# Side-chain swaps in a minibinder against a COQ10 START domain protein

The target was the coenzyme Q-binding protein COQ10 START domain-containing protein from Myxococcota.

Target sequence: MPKSTGEIEVFVPKEDFKKVILDVEKYPDFLDEVKEVEVISPIEKGLVAKFRVEVAFAGTEVKTEYTLAYRVDGDLVEWSLEGSPDLTENRGSWTLSEGDDEDETRAEYEAELVTSLPIPPNIQAMFAEQALPEMLEKFRDRAEELF

Starting binder sequence: SEEREKKRERIVEFVEEIIAMLVEWARENGIDPEEAIAYLGIIFAIQPGISDDISKLKWDFDSGKLKEIEN

All structures and binding effects described here, however plausible, were computed rather than measured.

## 1. I42A

The first variant, I42A, ranked lower than the starting design, which remained the current lead. In the binder's second helix, Ile42 had packed against target residues Val62, Thr64, Asp86 and Leu117. Alanine only grazed Val62 and Leu117, suggesting that a methyl group was too small to fill this partly nonpolar patch.

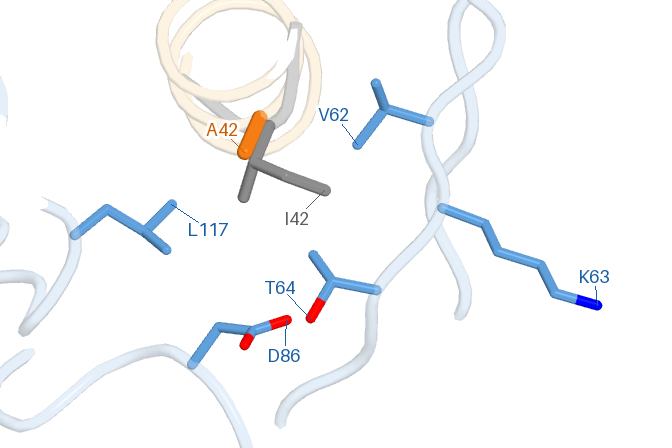
I42A, with the old side chain in gray, the new one in orange, and target residues including Val62, Thr64, Asp86 and Leu117 in blue. These views use one predicted model apiece and draw its polar contacts as dashes; the discussion ignores those that don't recur across predictions.

## 2. I42N

Predicted affinity fell sharply with I42N. Asparagine is closer to isoleucine in size, yet it made only glancing contact with the target's Val62, Thr64, Asp86 and Thr115. Burying an amide costs hydrogen bonds to water, so polarity probably compounded the loss of isoleucine's packing.

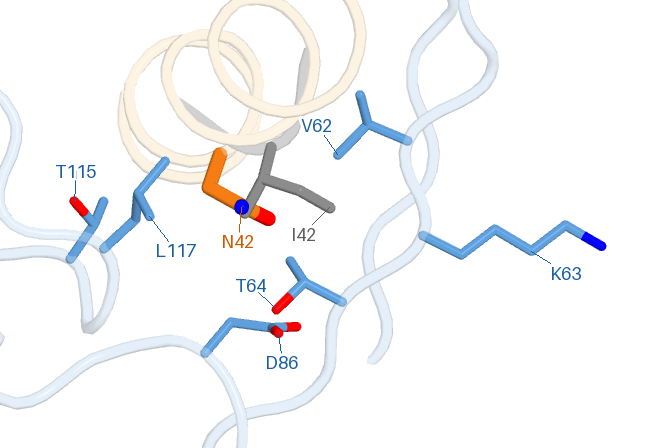
I42N beside target residues Val62, Thr64, Asp86 and Thr115.

## 3. L40A

The L40A swap, also in the second helix, was predicted to weaken binding. Leucine had rested against the target's Phe57, whereas alanine merely brushed Phe57, Ile119 and Phe127. Binder Leu22 and Ile43 also lost their packing on target Ile119 and Phe127, respectively, so the leucine may have supported a wider hydrophobic cluster.

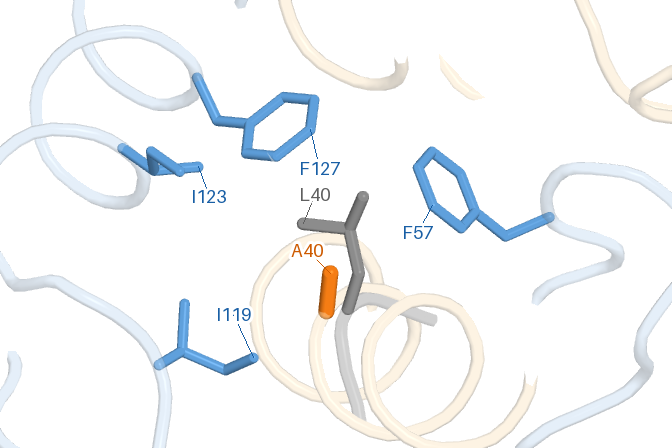
L40A with target residues Phe57, Ile119, Ile123 and Phe127.

## 4. I18F

With I18F, in the first helix, predicted binding was weaker. Isoleucine had contacted the target's Ile123 and Met126; phenylalanine kept Ile123 and exchanged Met126 for Phe127. Although some contacts formed elsewhere, binder Ile19 and Ile37 both came away from target Phe57. The larger ring may have displaced useful packing around it.

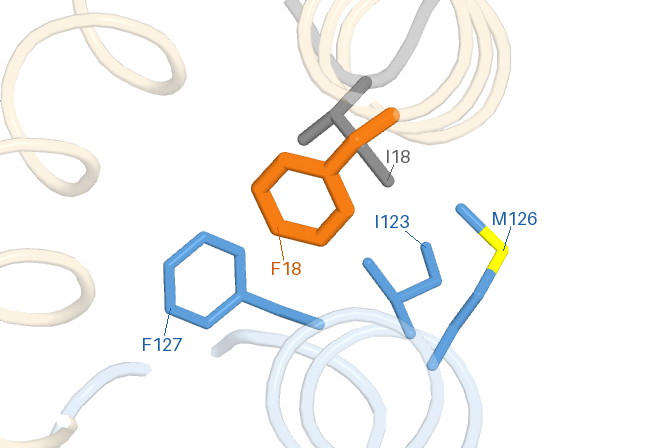
I18F near target residues Ile123, Met126 and Phe127.

## 5. A45Q

A45Q ranked far below the current lead. Ala45, in the binder's second helix, had sat against Val53 and Val55 on a target strand. Glutamine retained Val53 and reached the target's Tyr66 but gave up Val55. A long, polar side chain appeared to fit poorly where a methyl group had met two valines.

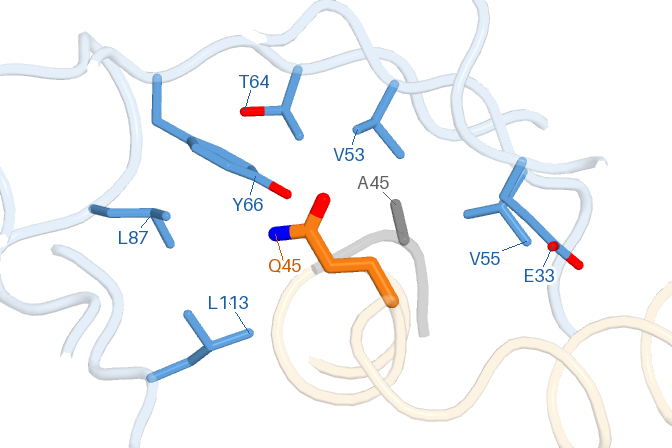
A45Q among target residues including Val53, Val55 and Tyr66.

## 6. F14L

F14L was expected to reduce affinity. From the first helix, the binder's phenylalanine had spanned Met126, Phe127 and Gln130 on a target helix, and leucine held only Gln130. The broad aromatic ring was probably better able to reach the two hydrophobic partners.

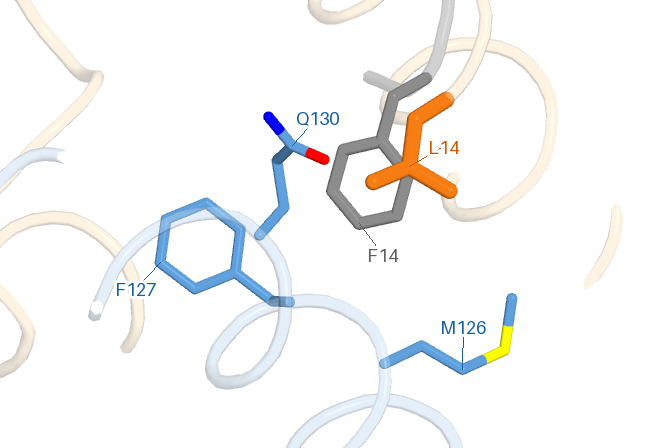
F14L facing target residues Met126, Phe127 and Gln130.

## 7. I69H

Predicted affinity was essentially unchanged by I69H, and the swap was not kept. Ile69, in a loop near the binder's C-terminus, had only skimmed the target's Gly59, and histidine made no persistent contact. There was apparently little interaction to lose.

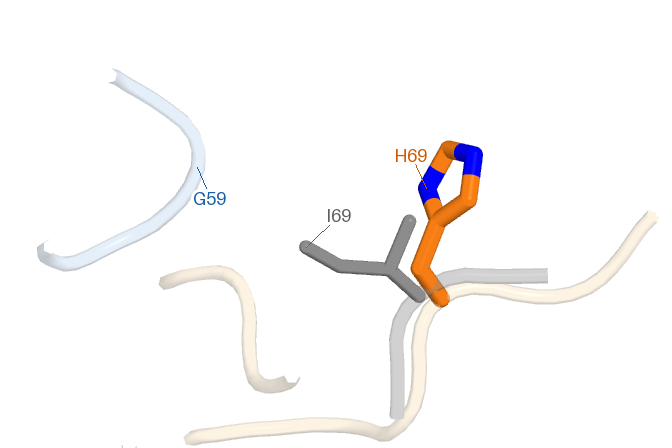
I69H and target residue Gly59.

## 8. F44W

The F44W variant ranked lower. Phe44, in the binder's second helix, had packed against the target's Phe57 and Phe127, and tryptophan kept both while adding Val55. However, binder Ile18 lost target Ile123, and binder Ile43 lost target Phe127. The bulky indole may have crowded the interface, outweighing its added contact.

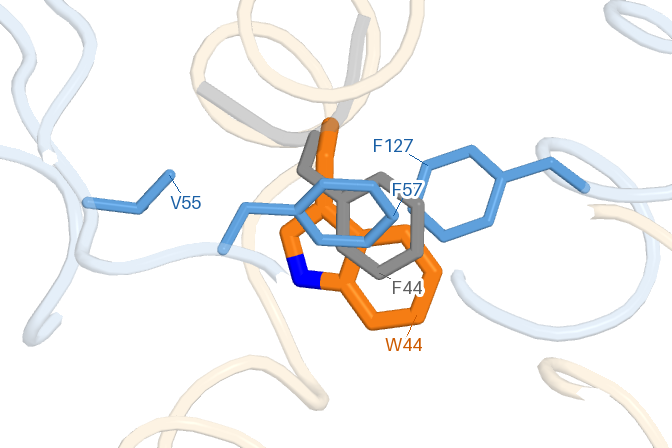
F44W with target residues Val55, Phe57 and Phe127.

## 9. I43D

Predicted binding weakened with I43D. This second-helix isoleucine had lain against the target's Thr115, Gln124 and Phe127, while aspartate made only marginal contact with Leu113, Gln124 and Phe127. The swap likely both removed packing and placed a charge where water could not readily stabilize it.

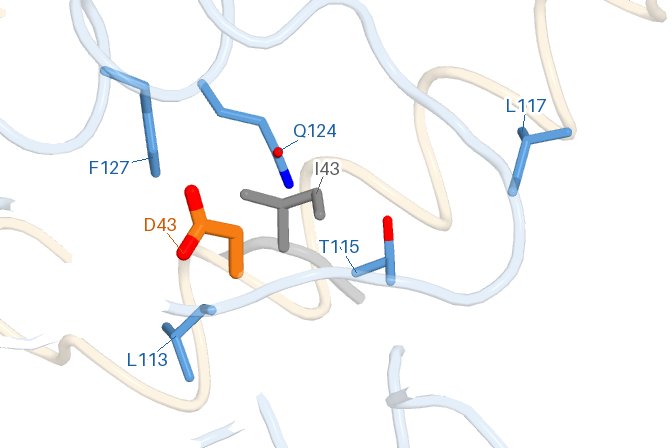
I43D near target residues Leu113, Thr115, Gln124 and Phe127.

## 10. I42E

I42E produced a large fall in predicted affinity. Of isoleucine's target partners, glutamate still packed against Val62 alone, and its carboxylate lay close to that of Asp86. Repulsion plausibly added to the damage, although the similarly poor result with neutral asparagine suggested that losing hydrophobic character was already costly.

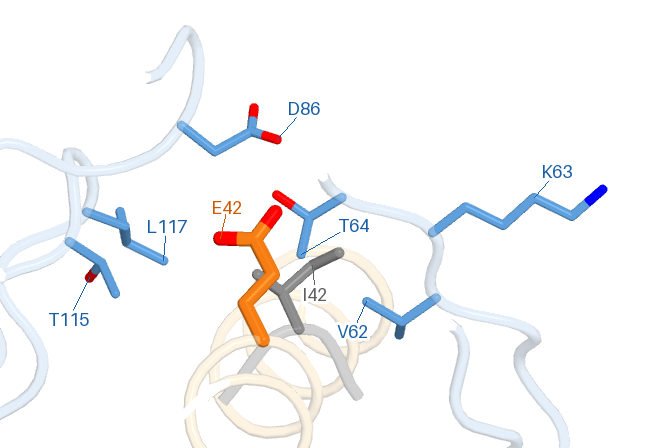
I42E beside target residues Val62, Thr64, Asp86 and Leu117.

## 11. Q47R

In the loop following the second helix, Q47R was predicted to weaken binding. Glutamine had leaned on the target's Phe127; arginine instead hydrogen-bonded to target Ser4 and packed against Leu113. Among other shifts, the salt bridge from binder Lys7 to target Glu137 disappeared. The new hydrogen bond may not have repaid the cost of accommodating a long, charged side chain.

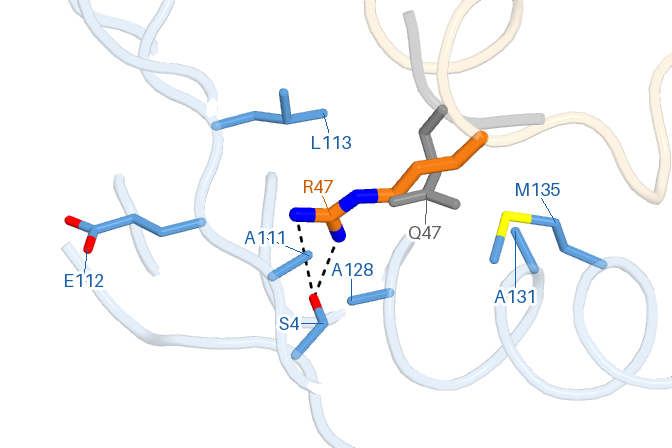
Q47R among target residues including Ser4, Leu113 and Ala128.

## 12. A45I

Predicted binding was much weaker with A45I. Where alanine had met just Val53 and Val55 of the target, isoleucine also pressed against Glu54, Val62, Lys63 and Thr64. Because both polar and nonpolar enlargements fared badly, size was the likeliest cause, and the extra contacts probably reflected crowding.

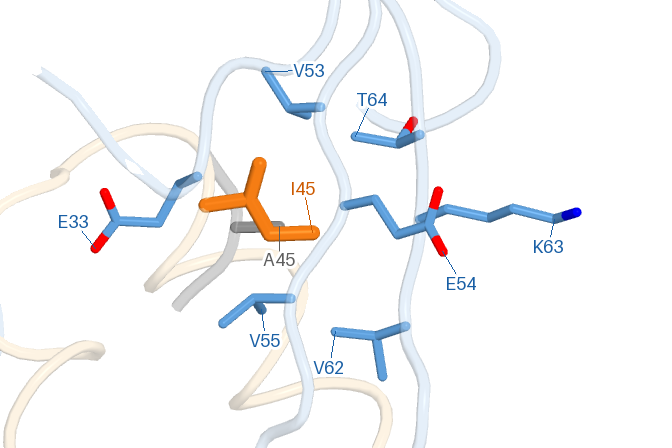
A45I against target residues including Val53, Val55, Val62 and Thr64.

## 13. L57M

L57M ranked about level with the current lead and was not carried forward. In the binder's first strand, leucine had lightly touched the target's Ala58 and Gly59, and methionine formed a backbone-to-backbone hydrogen bond with Gly59. Such a bond requires no particular side chain, and here it brought no evident advantage.

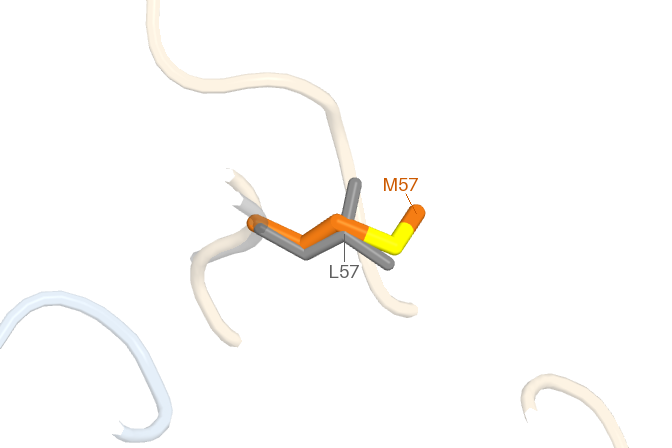
L57M, with no target residue near enough to be drawn.

## 14. I69S

I69S left predicted binding much as it was, and the current lead stood. Isoleucine's faint contact with target Gly59 gave way to a serine with no stable partner. Together with the histidine variant, this suggested that position 69 contributed little to the interface.

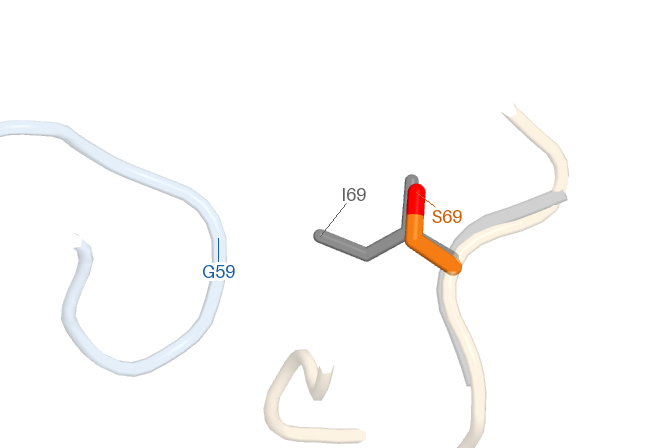
I69S and target residue Gly59.

## 15. L57D

Predicted affinity fell with L57D. In place of leucine's slight contacts, the aspartate backbone hydrogen-bonded to the backbones of target Ala58 and Gly59, and binder Asp52 gained a salt bridge to target Lys138. These gains did not explain the result. Aspartate's low propensity for strands was one possible cause.

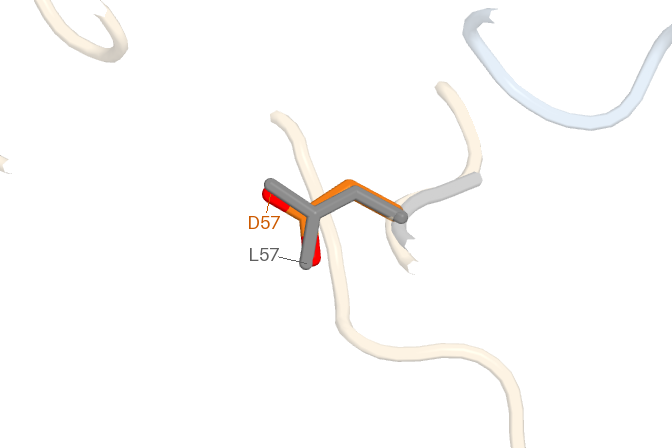
L57D, shown without target residues because none lay close enough.

## 16. L22Y

L22Y ranked higher and became the current lead. Leu22, in the binder's first helix, had packed against the target's Ile119 and Ile123. Tyrosine preserved both contacts, added Pro120 and hydrogen-bonded to the backbone of Pro118. Binder Ile31 and Ile43 also gained contacts with this target loop, although binder Met21 lost Ile123. Tyrosine probably suited the site by offering a flat ring to the nonpolar side chains and a hydroxyl to the backbone.

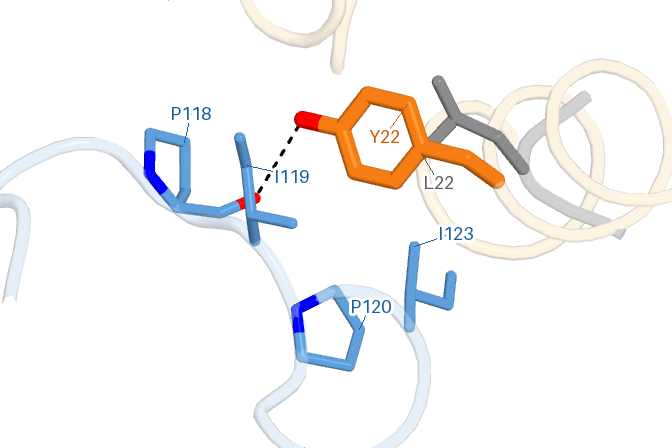
L22Y beside target residues Pro118, Ile119, Pro120 and Ile123.

## 17. F44V

Added to the lead carrying Tyr22, F44V was expected to enhance affinity and was retained. Valine kept phenylalanine's target partners, Phe57 and Phe127, and also met Val55. Binder Val15 gained packing on target Phe57, and binder Lys7 and Ile11 on target Glu134, while some other contacts were lost. Since tryptophan had also reached Val55, that contact alone was unlikely to explain the gain. More plausibly, a compact side chain let the two surfaces settle together.

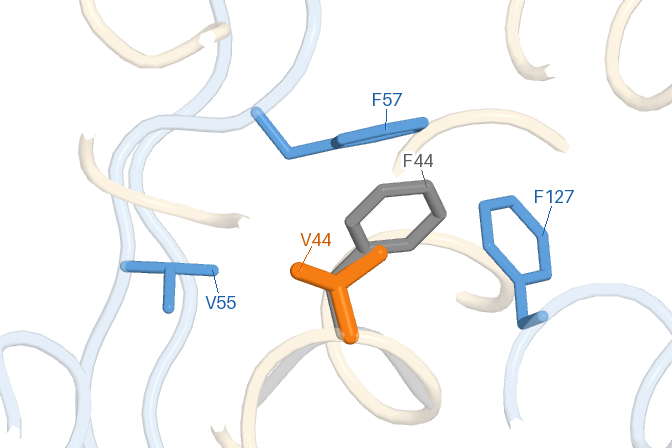
F44V with target residues Val55, Phe57 and Phe127.

## The final design and what the predictions favored

The best design carried L22Y+F44V and ranked far higher than the start, with a confidently predicted interface.

Final binder sequence: SEEREKKRERIVEFVEEIIAMYVEWARENGIDPEEAIAYLGIIVAIQPGISDDISKLKWDFDSGKLKEIEN

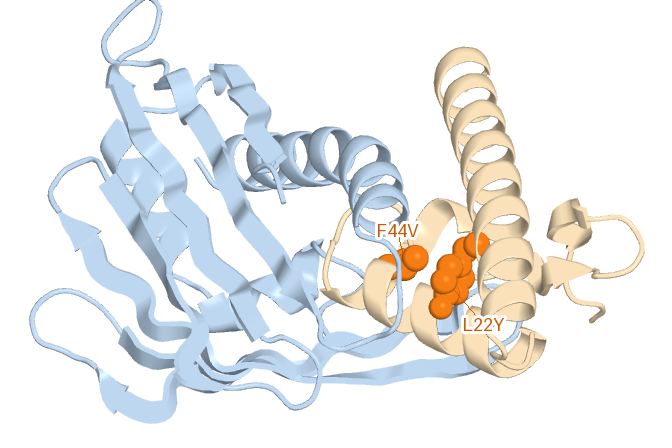
The final complex, with the target in pale blue, the binder in pale orange, and binder Tyr22 and Val44 as orange spheres.

The predictions favored a hydrophobic core with closely matched side-chain sizes. In the binder's second helix, this meant leucine at 40 against target Phe57, isoleucine at 42 against target Val62 and Leu117, and isoleucine at 43 against target Phe127. Smaller residues were preferred next door: valine at 44, tested only alongside Tyr22, and alanine at 45, facing target Val53 and Val55.

In the first helix, the preferred residues were an aromatic phenylalanine at 14, an aliphatic isoleucine at 18, and a tyrosine at 22 that both packed against and hydrogen-bonded to the target's Pro118–Pro120 loop. Modelled salt bridges from binder Arg4, Lys7 and Asp52 to the target helix bearing Glu134, Glu137 and Lys138 bordered this core, though no swap tested them directly.

The changes to avoid, on these predictions, were added bulk at 18, 44 and especially 45; smaller side chains at 14, 40 and 42; polar or acidic residues at 42; aspartate at 43 or 57; and arginine at 47. Position 69 tolerated both swaps tried, whereas the core favored side chains that fitted the available space, even over those that made more contacts.